# Designing a minibinder against the biofilm regulator BssR

The target is the biofilm regulator BssR from Enterobacteriaceae; the sequence below may be a single domain of it.

Target sequence: MPGRHKQDLVQKMIAAQSELQRYLILHKAKGYMADSDSAQLREILFGLCSTLREQFPLFRSILTQEEVMAFQEGTGALTTAALCLMGGKHDCPRFVAVDTAKLEQNLKIVQRATGYLTRNHTVQDA

Starting binder, 64 residues: SSEEVMERLIAKLEKLAGDKVPPEKLEEFKEHVREAFAGIGDNPKRAEQVYILLLNQFIIWYAF

Predicted structure:
Amino acid sequence: MPGRHKQDLVQKMIAAQSELQRYLILHKAKGYMADSDSAQLREILFGLCSTLREQFPLFRSILTQEEVMAFQEGTGALTTAALCLMGGKHDCPRFVAVDTAKLEQNLKIVQRATGYLTRNHTVQDA
Amino acid sequence: SSEEVMERLIAKLEKLAGDKVPPEKLEEFKEHVREAFAGIGDNPKRAEQVYILLLNQFIIWYAF
């Protein structure tokens, strides 16, 4: 069911986008984040990237070139976000210094990708 | 070691790329790999995670 895999994956990308956005909103409000909050987001992003690698080949053939690019750019940005959350050299046990500008930059890339993947697709599975 | 994990990833990418990936794109991705491993230090658990993330990204971008 190639179309179902595509739809499931887009929804998972949107969920990861929302978690990254929530993380950044909280960081802006507090000025810091606990290491556990960063670890939670990192695990979410890692799991999604693994799922994308497993499932993307199953439906790539039904995608337009532009949809392929959106998935590729979105997953690249989610990977970059996960890598930002792995910088352990300067981590503090109670909070971690995170390059939030880089996370915001990649959130915008993900938002553009998921926006493209959903904007023309209100009932297109039929 | 983290350096050994990184070297294994680079070798794997070269094998996967074969003739399918433009050389300049492969070299660009190898530099991305080196930067990611430099950022985590010598941490075996994180090195394994970085390996998997970057291999998955490469497969999504270039293996098709």

The structures here are computed models, and every effect on binding reported below comes from a computed interface score, not from an experiment.

## His32Tyr with Ile59Gln

This mutant carried two swaps, His32Tyr on the binder's second helix and Ile59Gln on its third. Together they were a predicted gain for binding, so both were carried forward into the reference. The original His32 made only marginal contact with the target's Leu83, whereas Tyr32 packed against Leu83 and hydrogen-bonded to the target's Thr80. At position 59, Ile packed on the target's Arg53; Gln kept that packing and added a hydrogen bond to the same arginine. A plausible reason is that both new side chains pair some bulk with a polar group, next to target residues that can use both. The two swaps were not separated, so neither can claim the gain.

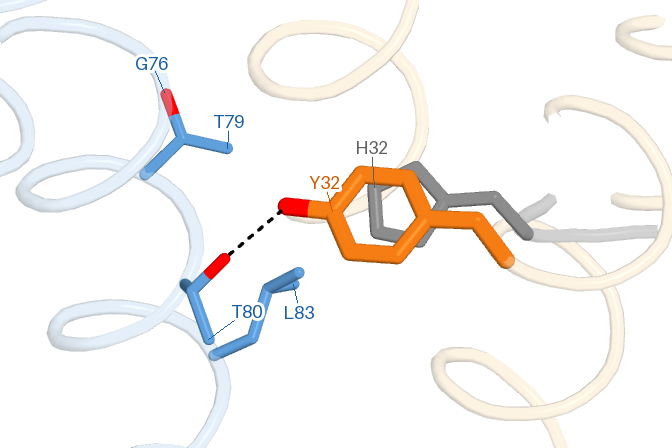
Close-up of His32Tyr, with the old side chain in gray, the new one in orange and the target's Gly76, Thr79, Thr80 and Leu83 in blue. Dashes in these pictures mark polar contacts in a single prediction; the discussion ignores those that don't recur across predictions.

## Leu53Ala with Ile60Ser

Both swaps sat on helix 3. When Leu53Ala and Ile60Ser were introduced into the reference, predicted binding to the target was severely weakened, and the reference stayed as it was. Leu53 had packed on the target's Phe46, Cys49 and Met86. Ile60 had packed on Arg53, Phe56, Gln72 and Thr75, with a backbone hydrogen bond to Gln72. The model could not place this mutant on the target with any confidence, so there are no new contacts to read. The likely cause is the loss of two large nonpolar side chains at once, though the pair doesn't show which mattered more.

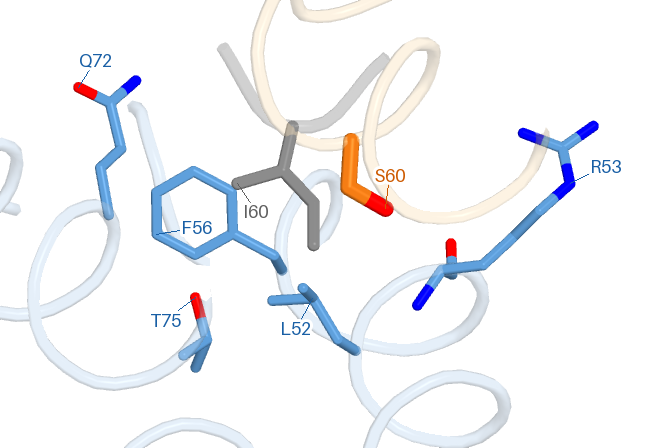
Close-up of Ile60Ser, with the target's Leu52, Arg53, Phe56, Gln72 and Thr75.

## Asn56Ser

In the presence of Asn56Ser, a single swap on helix 3, binding to the target appeared strongly diminished in the prediction. The swap was dropped. Asn56 packed on the target's Arg53. Ser56 still did, and even gained a hydrogen bond to it, while the binder's Ile60 nearby lost its own packing on Arg53. That one lost contact seems too small to account for such a large drop, so the contacts leave this result mostly unexplained.

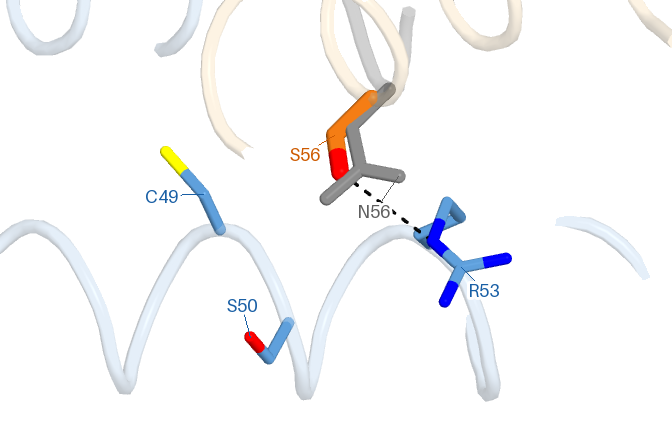
Close-up of Asn56Ser, with the target's Cys49, Ser50 and Arg53.

## Ile60Leu with Trp61Thr

With Ile60Leu and Trp61Thr, neighbors near the end of helix 3, the binder was predicted to bind the target less tightly, and the reference was kept. Leu60 held on to Phe56, Thr75 and the backbone hydrogen bond to Gln72, but lost the packing that Ile60 had on the target's Arg53 and Gln72. Trp61 had packed on Gln72 and Glu73; Thr61 gave that up and made only a backbone hydrogen bond to Gln72. Elsewhere, the binder's Gln49 lost its contact with the target's Phe46. Threonine is much smaller than tryptophan, which may explain part of the loss, but the two swaps can't be told apart.

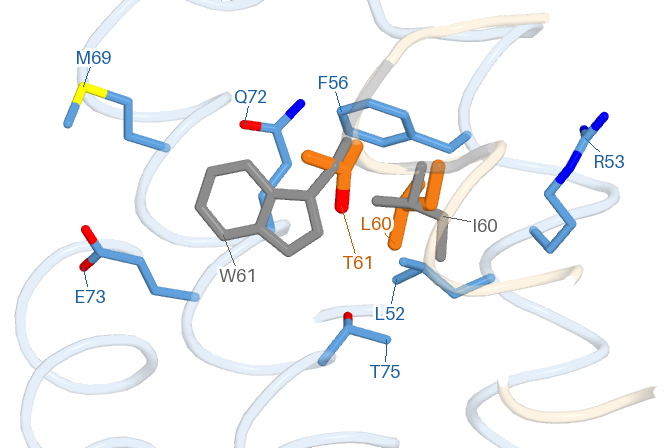
Close-up of Ile60Leu and Trp61Thr, with the target's Arg53, Phe56, Gln72, Glu73 and Thr75 among the residues drawn.

## Arg46Lys

With Arg46Lys, on helix 3, predicted binding held steady, and the reference did not change. Arg46 sat close to the target's Arg42, a pairing of like charges, while packing on Met86 and hydrogen-bonding to that residue's backbone. Lys46 kept the hydrogen bond but lost the packing. The binder's Gly39 also picked up a backbone-to-backbone hydrogen bond with the target's Gly88. Since lysine carries the same positive charge as arginine, a small effect is perhaps unsurprising.

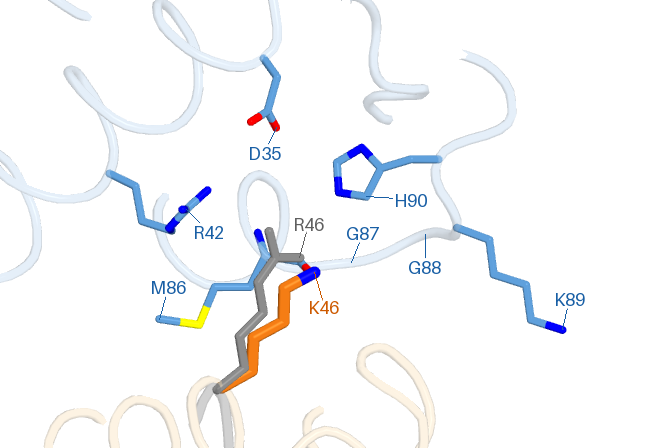
Close-up of Arg46Lys, with the target's Arg42, Met86, Gly87 and Gly88 among the residues drawn.

## Asn43His with Gln59Lys

The pair Asn43His, in a loop, and Gln59Lys, on helix 3, was predicted to be binding-neutral. Neither swap was adopted. Position 43 made no steady contact with the target before or after. Gln59 had both packed on and hydrogen-bonded to the target's Arg53; Lys59 kept the packing, lost the hydrogen bond and brought a second positive charge close to that arginine. That would be expected to cost something, yet no net penalty appeared, and the contacts don't say why.

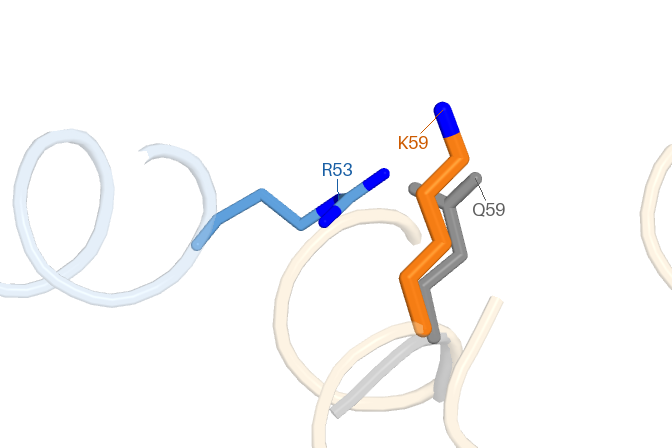
Close-up of Gln59Lys, with the target's Arg53.

## Ala36Val with Ile40Met

When Ala36Val and Ile40Met, both on helix 2, were introduced into the reference, binding to the target was predicted to be much weaker. The reference stood. Ala36 had packed on the target's Leu83, but Val36 hardly met it. Ile40 had packed on Met86, and Met40 made no steady contact. The damage spread: the binder's Tyr32 lost both its hydrogen bond to Thr80 and its packing on Leu83, and Gln57 traded a hydrogen bond to the backbone of Gln72 for packing on Thr79. Losing this much of helix 2's contact fits the drop, though not which swap set it off.

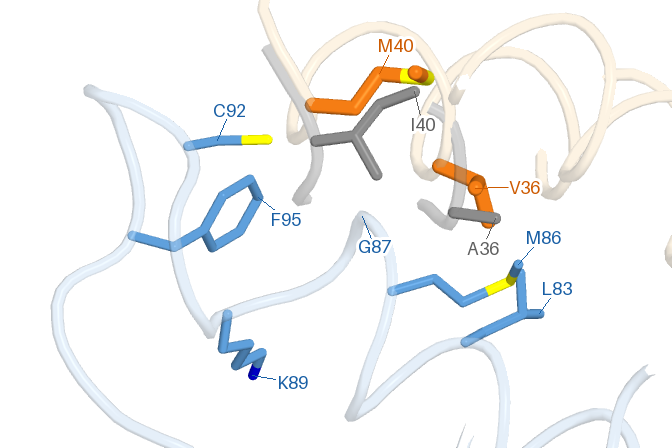
Close-up of Ala36Val and Ile40Met, with the target's Leu83, Met86 and Gly87 among the residues drawn.

## Val50Ile

In the presence of Val50Ile, on helix 3, predicted binding to the target appeared unaffected, so Val50 remained in the reference. Val50 packed on the target's Leu83; Ile50 did too, and also reached Met86. The binder's Leu53 and Gln57 both gained packing on Thr79. The swap exchanges one nonpolar side chain for a slightly larger one, and the added contacts brought no visible benefit.

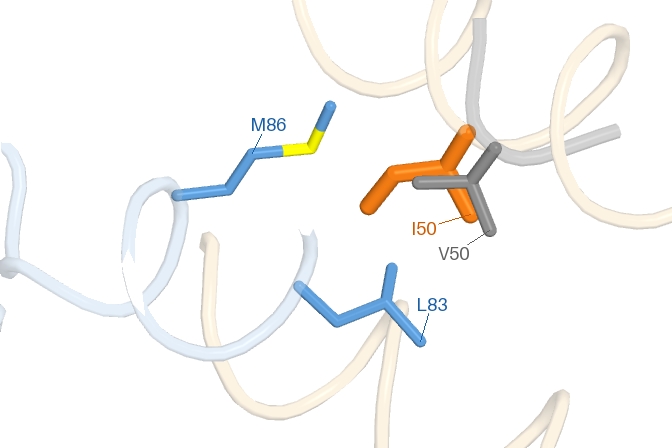
Close-up of Val50Ile, with the target's Leu83 and Met86.

## Arg46Lys with Val50Lys

With Arg46Lys and Val50Lys, both on helix 3, the binder was predicted to bind the target just as tightly as the reference, which was retained. Lys46 kept both the packing on Met86 and the hydrogen bond to its backbone. Lys50 packed on Leu83, as Val50 had, and on Met86 as well. Gln57 swapped a hydrogen bond to Thr79 for packing on it. Lysine's long hydrocarbon chain may be what lets it stand in for valine here.

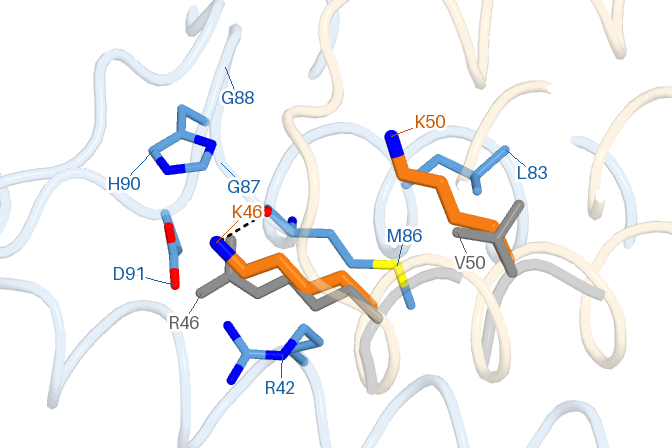
Close-up of Arg46Lys and Val50Lys, with the target's Arg42, Leu83, Met86 and Gly87 among the residues drawn.

## Gln57Lys

With Gln57Lys, on helix 3, binding weakened in the prediction, and the swap was not kept. Gln57 had hydrogen-bonded to the target's Thr75, Thr79 and the backbone of Gln72, and packed on Gly76. Lys57 packed on Gly76 and Thr79 but made none of those hydrogen bonds. Trp61 gained one to the backbone of Gln72, which evidently did not make up the difference. Probably a charged side chain gains little at a spot where the model shows it no opposite charge.

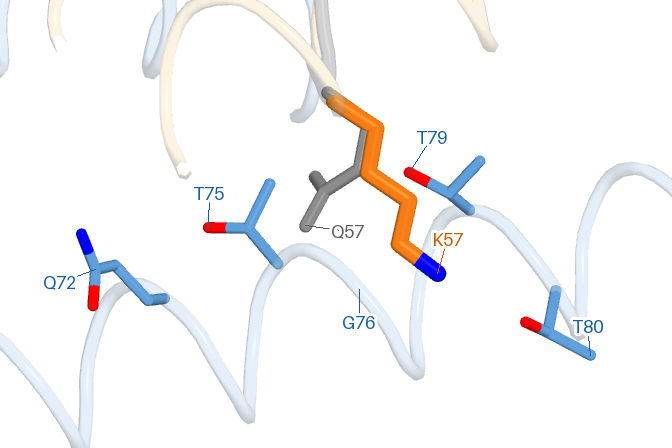
Close-up of Gln57Lys, with the target's Gln72, Thr75, Gly76, Thr79 and Thr80.

## Ile40Leu

Ile40Leu, on helix 2, was predicted to be binding-neutral and left the reference unchanged. Leu40 packed on the target's Met86 just as Ile40 had, while the binder's Leu53 and Gln57 gained packing on Thr79. Isoleucine and leucine are equally large and both nonpolar, which fits the flat result.

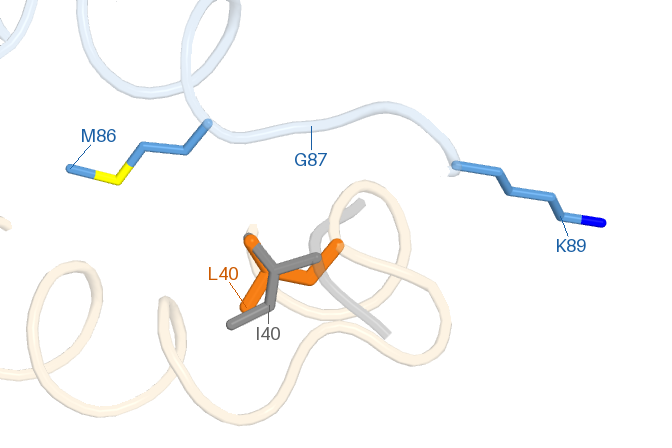
Close-up of Ile40Leu, with the target's Met86, Gly87 and Lys89.

## Ile40Tyr with Arg46Leu

When Ile40Tyr, on helix 2, and Arg46Leu, on helix 3, were introduced into the reference, predicted binding to the target was weakened. Neither was carried forward. Tyr40 packed on Gly87 instead of Met86. Leu46 still packed on Met86 and removed the like charge near Arg42, but lost the hydrogen bond to the Met86 backbone. The binder's Gln49 and Leu53 also lost Met86, and Ile52 lost the target's Phe46. This thinner contact around Met86 probably contributed, with the blame unassigned between the two swaps.

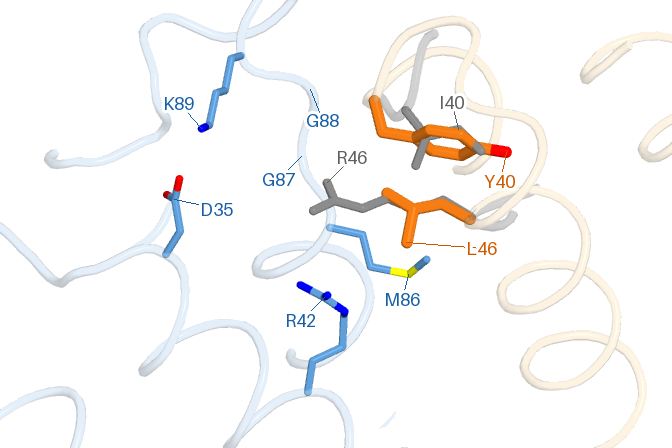
Close-up of Ile40Tyr and Arg46Leu, with the target's Arg42, Met86 and Gly87 among the residues drawn.

## Ile40Pro

In the presence of Ile40Pro, again on helix 2, binding to the target appeared greatly diminished in the prediction, and Ile40 stayed. Pro40 lost the packing on Met86 and found no steady contact to replace it; Gln57 gained packing on Thr79. Proline fits poorly within helices, so disruption of helix 2 is a likely contributor.

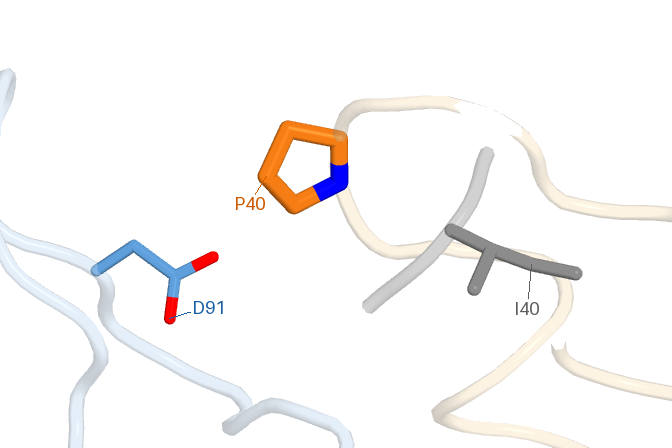
Close-up of Ile40Pro, with the old binder laid onto the new pose and the target's Asp91.

## Ile40Thr with Gln57Phe

With Ile40Thr, on helix 2, and Gln57Phe, on helix 3, the binder was predicted to bind the target about as tightly as before, so the reference held. Thr40 lost Met86 and made no steady contact. Phe57 gave up all of Gln57's hydrogen bonds and packed on Thr75, Gly76 and Thr79 instead. A gain at one position may have offset a loss at the other, but the pair can't confirm that.

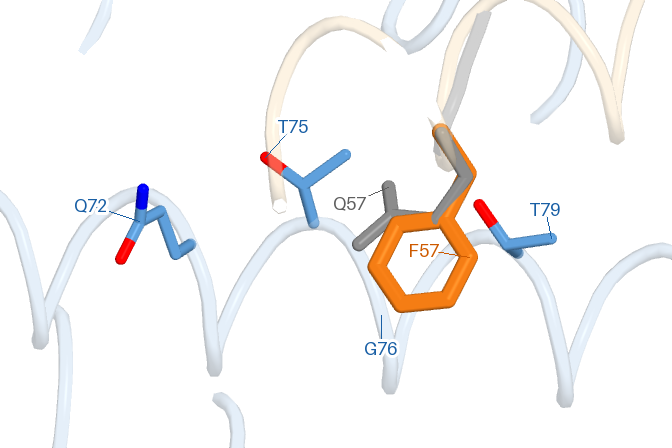
Close-up of Gln57Phe, with the target's Gln72, Thr75, Gly76 and Thr79.

## Gln57Leu

With Gln57Leu, made alone, predicted binding improved by a large margin, and Leu57 entered the reference. It packed on Thr75, Gly76 and Thr79, without Gln57's hydrogen bonds to Thr75, Thr79 and the Gln72 backbone. Trp61 gained a hydrogen bond to that backbone, but it had done so in the weaker Gln57Lys mutant too, so this is unlikely to be the explanation. More likely, an uncharged, nonpolar side chain simply suits this patch.

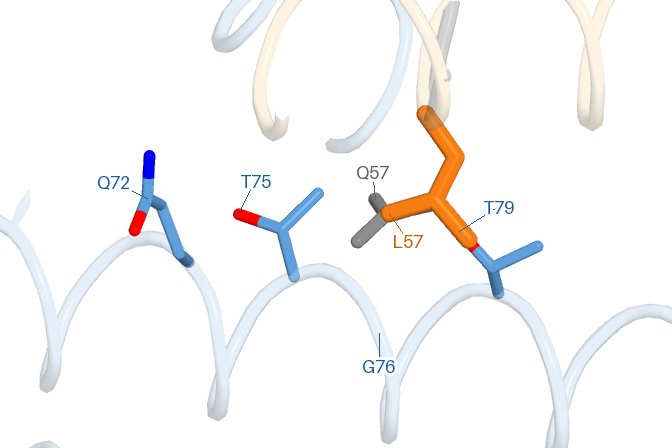
Close-up of Gln57Leu, with the target's Gln72, Thr75, Gly76 and Thr79.

## Arg46His with Leu57His

Arg46His and Leu57His, both on helix 3, were together a predicted loss for binding, so Arg46 and Leu57 stayed in the reference. His46 packed on Met86 and hydrogen-bonded to its backbone. His57 kept Gly76 and Thr79 but lost Thr75. Trp61 gained packing on Glu73, and Phe64 on Pro57 of the target. Replacing nonpolar leucine with a more polar side chain is the likelier cause, though this mutant doesn't isolate it.

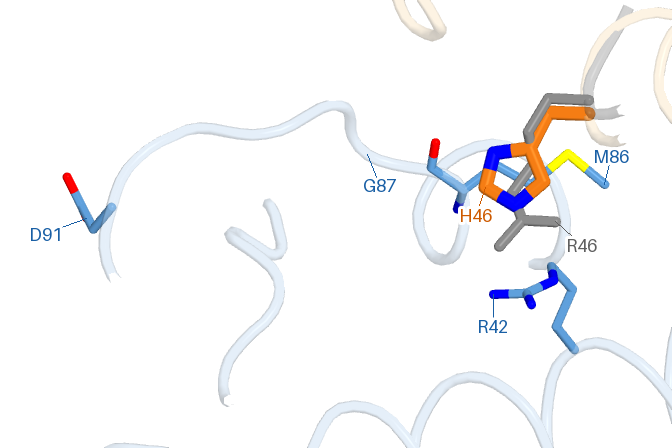
Close-up of Arg46His, with the target's Arg42, Met86, Gly87 and Asp91.

## Arg46Phe with Gln49Lys

When Arg46Phe and Gln49Lys, both on helix 3, were introduced into the reference, binding to the target was predicted to improve, and both swaps were adopted. The binder's new Phe46 packed on the target's Arg42 and Met86, ending the clash of like charges with Arg42. Lys49 kept Gln49's packing on the target's own Phe46 and on Met86, and added a salt bridge with Glu43. Phe64 gained packing on Arg53 and Pro57, while Tyr32 lost its packing on Leu83. Better-matched charges are a reasonable explanation, with the credit shared.

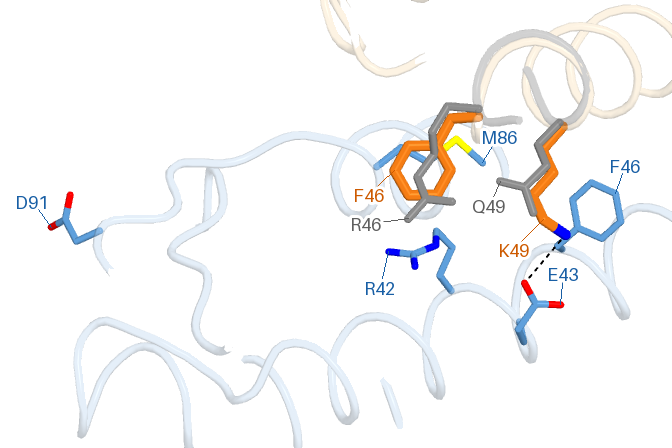
Close-up of Arg46Phe and Gln49Lys, with the target's Arg42, Glu43, Phe46, Met86 and Asp91.

## The best design

This last mutant was the best overall, predicted to bind far better than the starting binder. It differs from the start by His32Tyr, Arg46Phe, Gln49Lys, Gln57Leu and Ile59Gln.

Final binder: SSEEVMERLIAKLEKLAGDKVPPEKLEEFKEYVREAFAGIGDNPKFAEKVYILLLNLFQIWYAF

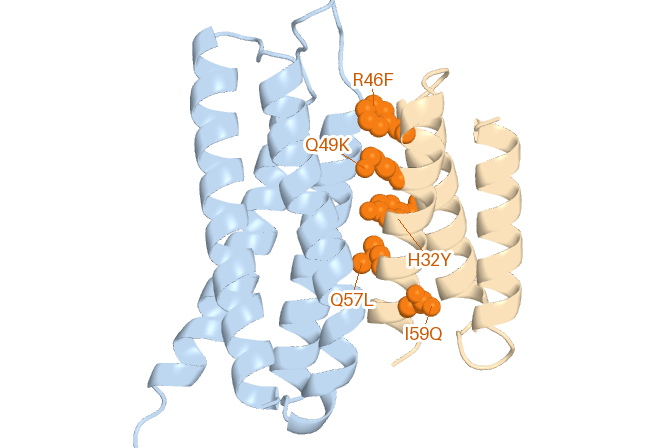
The whole final complex, with the target in pale blue, the binder in pale orange and the side chains that differ from the start as orange spheres.

## What this target wants from a binder

The predictions favor a third helix that carries most of the interface, supported by the second. The clearest lesson is at position 57, facing Thr75, Gly76 and Thr79: leucine did far better than glutamine, and lysine did worse. Histidine and phenylalanine were tried there only alongside other swaps.

Positions 53 and 60 seem to need large nonpolar side chains, since shrinking both was ruinous, although neither was tested alone. Keep Trp61 and Asn56 as well; the case for Asn56 rests on a clean single swap, even if its cause is unclear.

Position 40, against Met86, accepts isoleucine or leucine, and proline should be avoided. Position 50 is forgiving: isoleucine was neutral, and so was lysine when paired with Arg46Lys.

Near Arg42 and Glu43, the favored pairing is an aromatic side chain at 46 and a positive one at 49, tested only together. Lysine at 46 gained nothing over arginine. Tyrosine at 32 and glutamine at 59 also arrived as a pair, and lysine at 59 was tolerated, so the need for glutamine there is less certain.